# Swapping side chains on a minibinder for a Cytophagales phosphatase-domain protein

The surface this binder covers is built mainly from helices and the strand beside them, with hydrophobic side chains lying among polar and charged ones. It belongs to a tyrosine specific protein phosphatases domain-containing protein from Cytophagales, and the sequence shown may be a single domain of it. The binder has 68 residues and meets the target chiefly through two helices. All structures and binding outcomes here are computed predictions, not laboratory measurements.

Target sequence: MALNYNFIQILDAGKLALSQRPKVKEIKDLVSADCDRVVTILSVKDRPQNIGVEAEACGMQWHWLKVANAGKITDQEHLLFKSMVHTIYDAILDNQSVLVHCSAGLHRTGMFAYALLRQANLDREEALEIIKQMRPATQEALEEKYLSLAEGLY

Starting binder: SSKEEIRKVLERQRRYAERRIEKLRRKGKTPKNEEYIELLEVQLQVINEQIEDVDEEYDDEDEDEDDA

Predicted complex (target, then binder):
């Protein structure tokens, strides 16, 4: 019943994995996978703070990217997204392993991964191939409208 | 999770963002570093709002447990 994820090395440096929202009891298993950071892409209504409490208690760094709707990114959410993409890209260059999730791990998570890989100078097809390796369902969910939105998030 | 645990996690989030701003300032004043600092300052505003909201949104959970 463990959270299912696949850490993929980026640019011969740190690693990235994508998942659905973890249950609190699943968070400790990320330590065994050498995860350093968890990025939670959820709104206030989703009450994600218990994820943060557990991740920090396990010794991981928790990041909250407050974004509610993948289909409509507000101006403030654009700025938060860009800030987080840059932060996590630097963490990966510093050889850290990062798990990124939203609710289903599809649209917001996929847009984040795509934006990060584009920041890393991978082209669209290279980015999608890596996302497919991380989580095929996430790559399949990245329809053109989400890719177009993600081009503005780095 | 208690109100105090949540506050501490959010305060640690704030410290992470502050330390990243300090690191970028040490790298020098480039247009890119200045842009990233401005984005982190927006993030700090949002974190501070989340810390304020904790007092409002999570008080009821602790009280219900004690009254039972």

Each trial makes one or more swaps in the parent, meaning the best design so far. Residues belong to the binder unless they are identified as the target's.

## Trial 1: R12P

Is predicted binding better after R12P, or not?

Result: Not. It is far worse. R12, in the first helix, lies against target E56 and forms a salt bridge with it. Proline hardly reaches that glutamate, and E5 also loses contact with target V53. Proline lacks a backbone amide hydrogen, so a distorted helix may matter more than the missing charge. The starting design remains the parent.

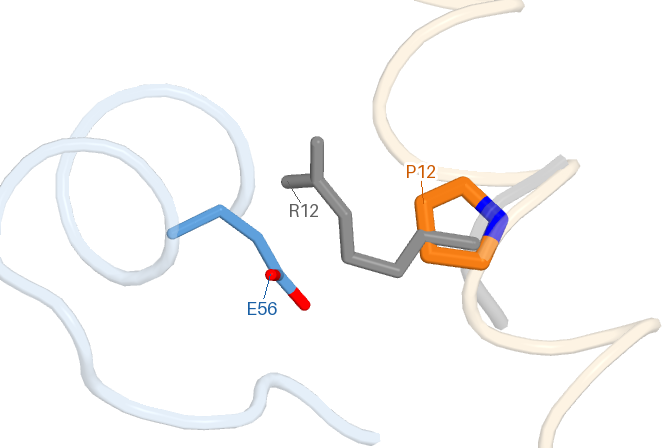
R12P beside target E56, with the old side chain in gray, the new one in orange and the target in blue. These views use one predicted model apiece and draw its polar contacts as dashes; the description keeps to bonds found in a majority of the models.

## Trial 2: S1A/Y16R/E18R/Y36R

Does S1A/Y16R/E18R/Y36R reduce predicted binding to the target?

Result: No, binding holds in the model. At the N-terminus, A1 keeps the contact with target V53 and makes a backbone hydrogen bond to target N50. In the first helix, R16 turns a hydrogen bond with target E56 into a salt bridge, while position 18 has no lasting contact either way. In the second helix, R36 trades packing on target H86 for a salt bridge with target D90.

Elsewhere, L10, R20 and Q43 lose their respective contacts with target W64, H86 and L80. Gains and losses may cancel, and the parent is unchanged.

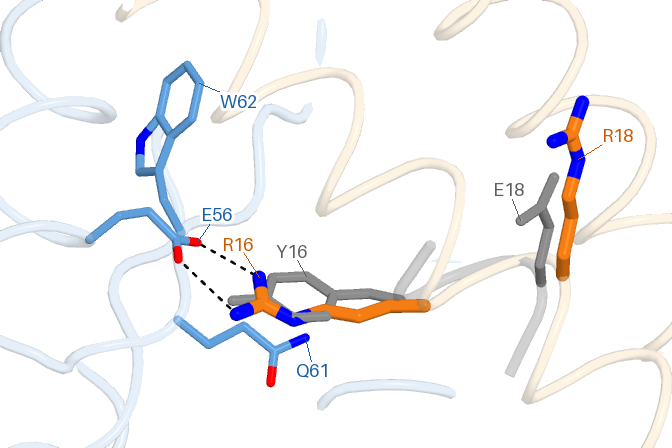
Y16R and E18R, shown with target E56, Q61 and W62.

## Trial 3: Y36R

Is Y36R alone bad news for predicted binding?

Result: No, good news: predicted binding rises. Y36, in the second helix, rests against target H86. Arginine keeps that contact and adds a salt bridge to target D90, although R20 loses its hydrogen bond to target H86. The site probably suits a long side chain that can both pack and deliver a positive charge to the aspartate. Y36R is carried forward.

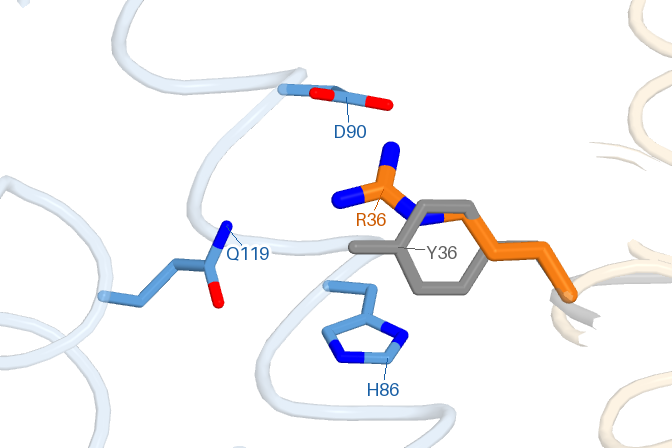
Y36R with target H86, D90 and Q119.

## Trial 4: V46S

Does V46S give better predicted affinity than the parent has?

Result: No, poorer predicted affinity. V46, in the second helix, sits against target Q76 and L80, and serine keeps only the leucine contact. V42 now touches target L80, but Q43 no longer does, and R36 leaves target H86. A small polar side chain probably covers this partly hydrophobic patch less well. Valine stays.

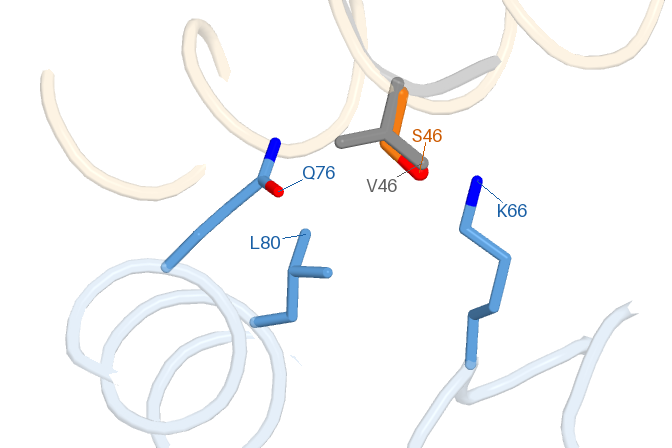
V46S with target K66, Q76 and L80.

## Trial 5: L40Q/V46N/Q50Y/E57D

Is modelled binding better after L40Q/V46N/Q50Y/E57D, or not?

Result: Not. It is much worse. All four swaps lie in the second helix. Q40 hydrogen-bonds to target T87, which leucine only grazed, and Y50 keeps target W64 while adding target K66. However, N46 loses target Q76, and D57 replaces a salt bridge to target R47 with a backbone hydrogen bond. L10 also comes away from target W64.

A polar residue at position 46 echoes trial 4, but no single swap can be blamed. None is kept.

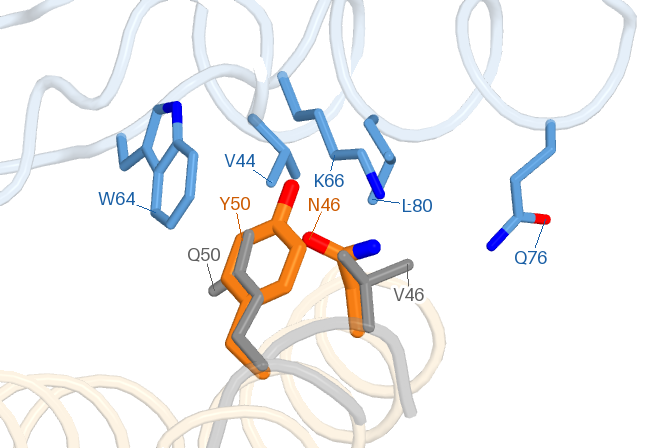
V46N and Q50Y with target V44, W64, K66, Q76 and L80.

## Trial 6: E5R/E35I/R36G/E57L

Does E5R/E35I/R36G/E57L reduce computed binding?

Result: Yes, it reduces it sharply. R5, in the first helix, still touches target V53. The other swaps strip salt bridges from the second helix: E35 with target K82, R36 with target D90, and E57 with target R47. I35 and G36 find no stable partner, and L57 only brushes the surface. The lost charge pairs are a likely cause, and glycine may also loosen the helix. The parent stands.

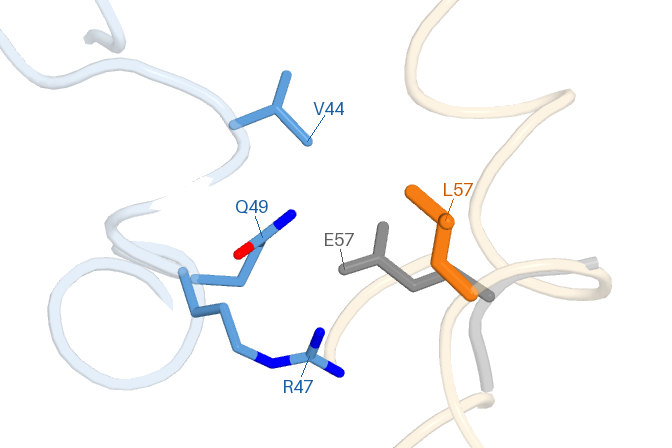
E57L with target V44, R47 and Q49.

## Trial 7: Y16R

Is Y16R by itself bad news for predicted binding?

Result: Yes, predicted binding suffers. As in trial 2, arginine keeps the contact with target Q61 and replaces tyrosine's hydrogen bond to target E56 with a salt bridge. Q43 again loses target L80. The new charge pair may not repay the loss of a rigid aromatic ring, since exposed salt bridges compete with water. Tyrosine is retained.

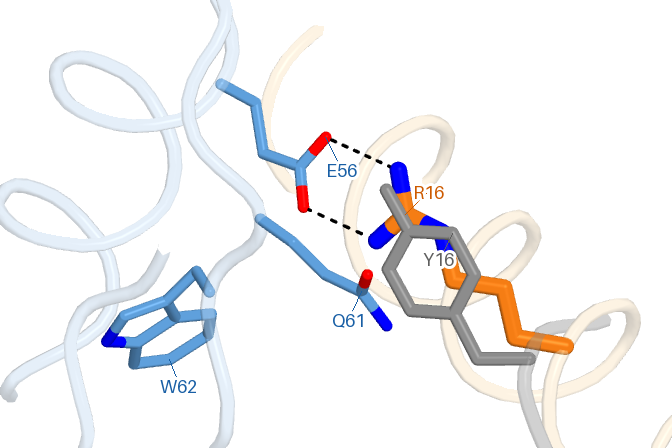
Y16R with target E56, Q61 and W62.

## Trial 8: S1A

Does S1A give better expected affinity than the parent has?

Result: No, about equal affinity is expected. In this parent, the N-terminal serine hydrogen-bonds to target N50 and touches target V53. Alanine does both, making the hydrogen bond through its backbone, so the hydroxyl appears dispensable. The swap is not adopted.

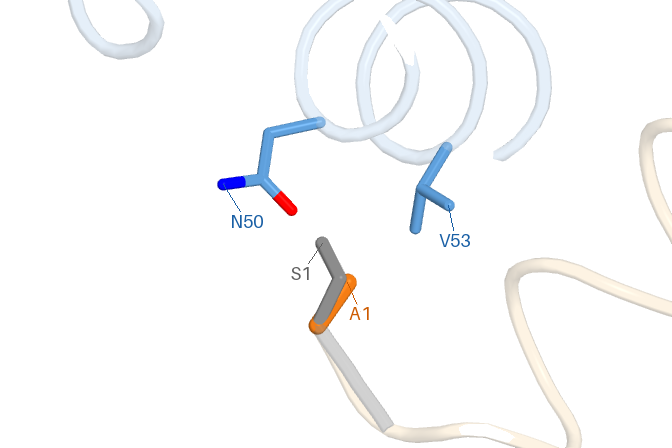
S1A with target N50 and V53.

## Trial 9: E5F

Is predicted binding better after E5F, or not?

Result: Not. It is far worse. E5, early in the first helix, leans on target V53. With phenylalanine there, the binder cannot be placed reliably on the target, so no contacts are available to explain the drop. The ring may be too bulky, even beside a hydrophobic neighbour. The parent is unchanged.

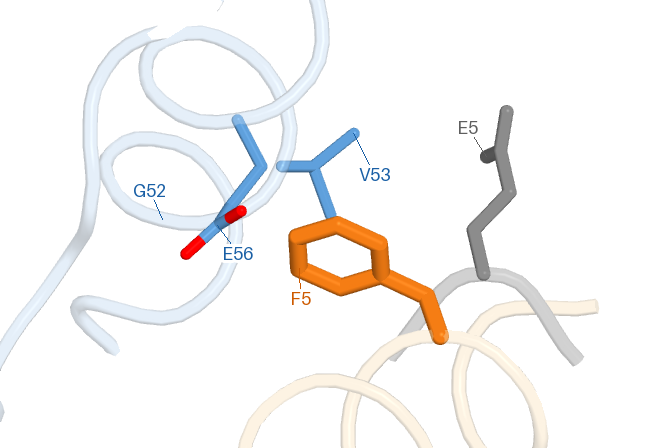
E5F with target G52, V53 and E56.

## Trial 10: Q13K/R20M/L39H/E57W

Does Q13K/R20M/L39H/E57W reduce modelled binding?

Result: Yes, it reduces it greatly. In the parent's first helix, Q13 hydrogen-bonds to the backbone of target W64, and R20 engages target T87 and D90. In the second, L39 lies against target L79 and S83, and E57 pairs with target R47. The variant has no trustworthy bound arrangement, so its contacts are unknown. Altering both helices' contact chemistry may be too disruptive, and the set is dropped.

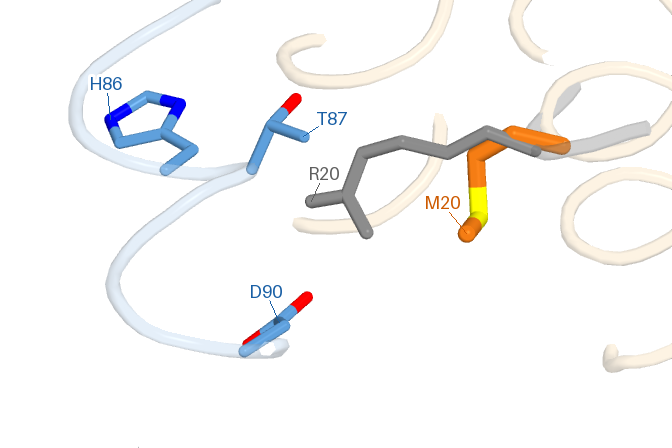
R20M with target H86, T87 and D90, the variant overlaid on the parent's pose.

## Trial 11: E5Q/R12A/Q43E/Q50S

Is E5Q/R12A/Q43E/Q50S bad news for predicted binding?

Result: No, good news: predicted binding improves. In the first helix, Q5 still touches target V53, while A12 gives up the salt bridge to target E56. In the second, E43 preserves glutamine's packing on target L80 and its hydrogen bond to target S83. S50 exchanges contact with target W64 for a hydrogen bond to target K66.

That new bond may help, as may alanine's preference for helices, but no swap is isolated. Tolerance of A12 supports the idea that proline's problem in trial 1 lies in the backbone. All four swaps join Y36R in the new parent.

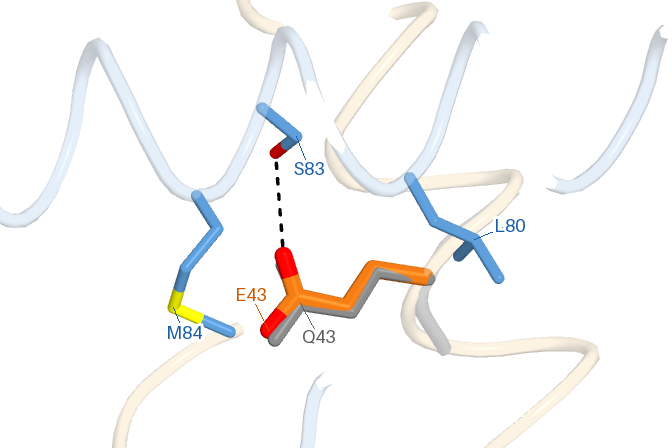
Q43E with target L80, S83 and M84.

## Trial 12: V9A/Y16R/R20T/D66N

Does V9A/Y16R/R20T/D66N give better computed affinity than the parent has?

Result: No, computed affinity is about equal. V9, in the first helix, nestles among target G52, V53, E56 and W62, whereas alanine reaches only the valine. T20 loses arginine's links to target T87 and D90. Position 66, in the tail, has no persistent contact either way.

In this parent, Y16 hydrogen-bonds to target R37 and lies against target Q61, H63 and T87. R16 keeps the glutamine contact, pairs with target E56 and hydrogen-bonds to the backbone of target W62. These bonds might offset the losses, but given trial 7, the contacts do not fully explain the tie. The parent stays.

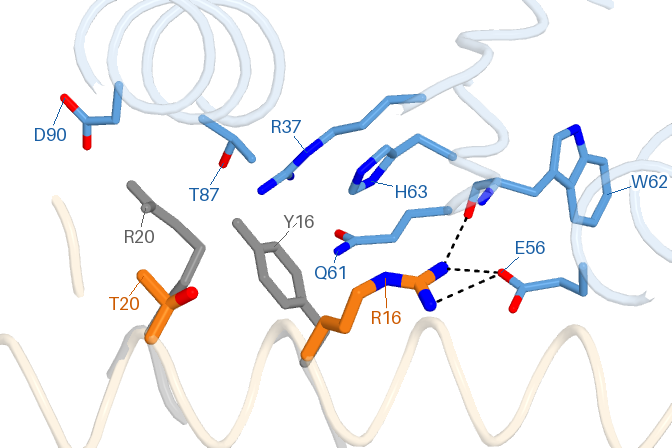
Y16R and R20T with target R37, E56, Q61, W62, H63, T87 and D90.

## Trial 13: I6M

Is binding expected to be better after I6M, or not?

Result: Not. It is expected to be far worse. I6, in the first helix, touches target Q49, and methionine keeps that contact while also reaching target W64. E57 gains target V44, but S1, V9 and Q13 lose their respective contacts with target V53, E56 and W62. The longer side chain may nudge the first helix out of its seat. Isoleucine is kept.

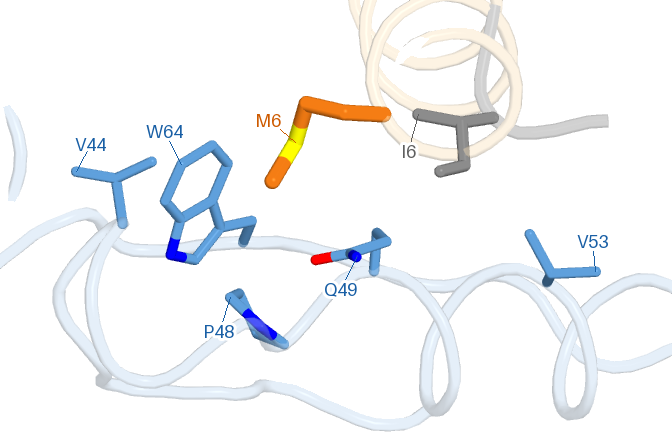
I6M with target V44, P48, Q49, V53 and W64.

## Trial 14: E43I/S50F/E57M/Y58F

Does E43I/S50F/E57M/Y58F reduce predicted binding?

Result: Yes, by a wide margin. Along the second helix and the loop after it, E43, S50 and Y58 hydrogen-bond to target S83, K66 and Q49 respectively, while E57 only skims target V44. The hydrophobic replacements lack the groups that make those bonds. This is a plausible cause, though the variant's placement is too uncertain to read new contacts from. None is carried forward.

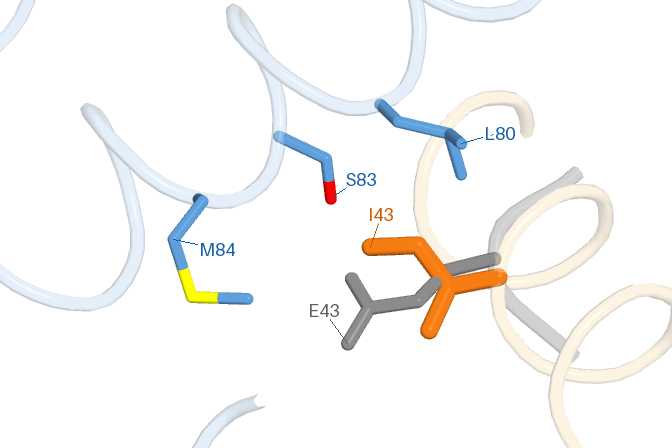
E43I with target L80, S83 and M84, the variant overlaid on the parent's pose.

## Trial 15: Q45T

Is Q45T bad news for modelled binding?

Result: No, it is neutral news. Q45, in the second helix, makes only glancing contact with target Q76, and threonine makes none that lasts. The position seems to contribute little to the interface. The parent keeps glutamine.

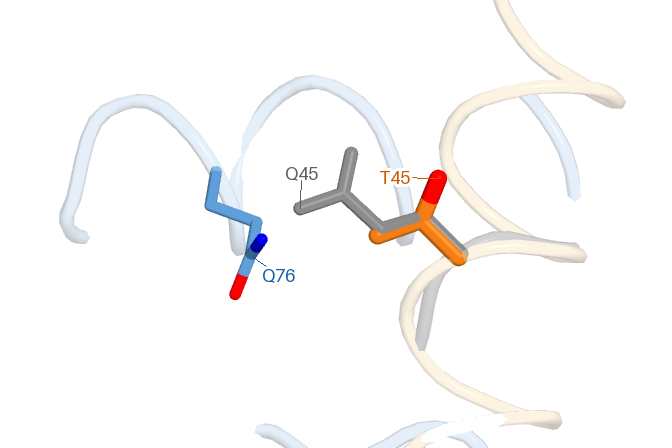
Q45T with target Q76.

## Trial 16: S1A/Y16V/R20N/E43Y

Does S1A/Y16V/R20N/E43Y give better predicted affinity than the parent has?

Result: No, poorer predicted affinity. Of tyrosine's partners, V16 retains only target Q61. N20 loses the salt bridge to target D90 and scarcely reaches target T87. Y43 lies against target L80 and M84 but gives up the hydrogen bond to target S83. A1 still meets target N50 and V53 and is neutral alone in trial 8, so the other swaps probably account for the decline. The set is not kept.

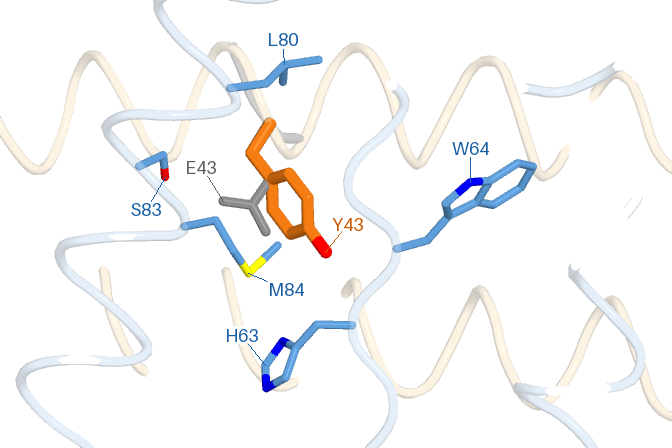
E43Y with target H63, W64, L80, S83 and M84.

## Trial 17: D66N

Is computed binding better after D66N, or not?

Result: Not better; it is essentially unchanged. Position 66 sits in the acidic tail, where neither aspartate nor asparagine holds a contact with the target. That probably explains why removing the charge matters so little. The parent is retained.

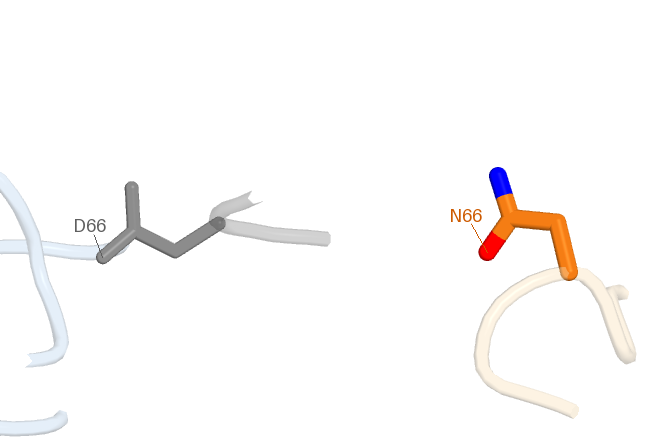
D66N, with the parent overlaid on the variant's pose and no target residue near enough to draw.

## The resulting design

The best design overall is the one from trial 11, which carries E5Q/R12A/Y36R/Q43E/Q50S relative to the start. It is predicted to bind far better than the starting design, and its interface is modelled with confidence.

Final binder: SSKEQIRKVLEAQRRYAERRIEKLRRKGKTPKNEERIELLEVELQVINESIEDVDEEYDDEDEDEDDA

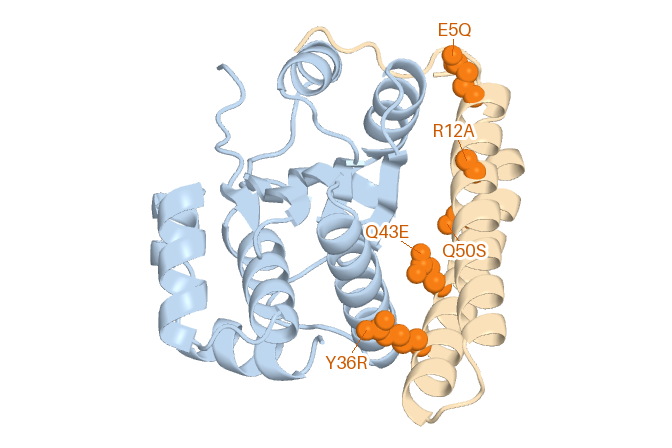
The whole final complex, with the target in pale blue, the binder in pale orange and the side chains that differ from the start as orange spheres.

## What this target wants from a binder

On the first helix, the predictions favor isoleucine at position 6 against target Q49, and tyrosine at 16 near target R37, Q61 and H63. V9 and Q13 cover target W62, L10 meets target W64, and R20 engages target T87 and D90. There is some latitude, since positions 9, 16 and 20 change together in one variant at no clear cost.

On the second helix, they favor arginine at 36 beside target H86 and D90, the only swap that improves predicted binding when made alone. L39, V42 and V46 form a hydrophobic strip over target L79 and L80, with valine preferred to serine at 46. Polar partners surround the strip: E35, E43, S50 and the loop residue Y58 bond to target K82, S83, K66 and Q49 respectively, although the evidence for them comes from grouped swaps.

The predictions argue against proline at 12, phenylalanine at 5, methionine at 6 and arginine alone at 16. They also disfavor replacing several polar contacts with hydrophobic side chains at once. The modest swaps tried at positions 1, 45 and 66 make little difference.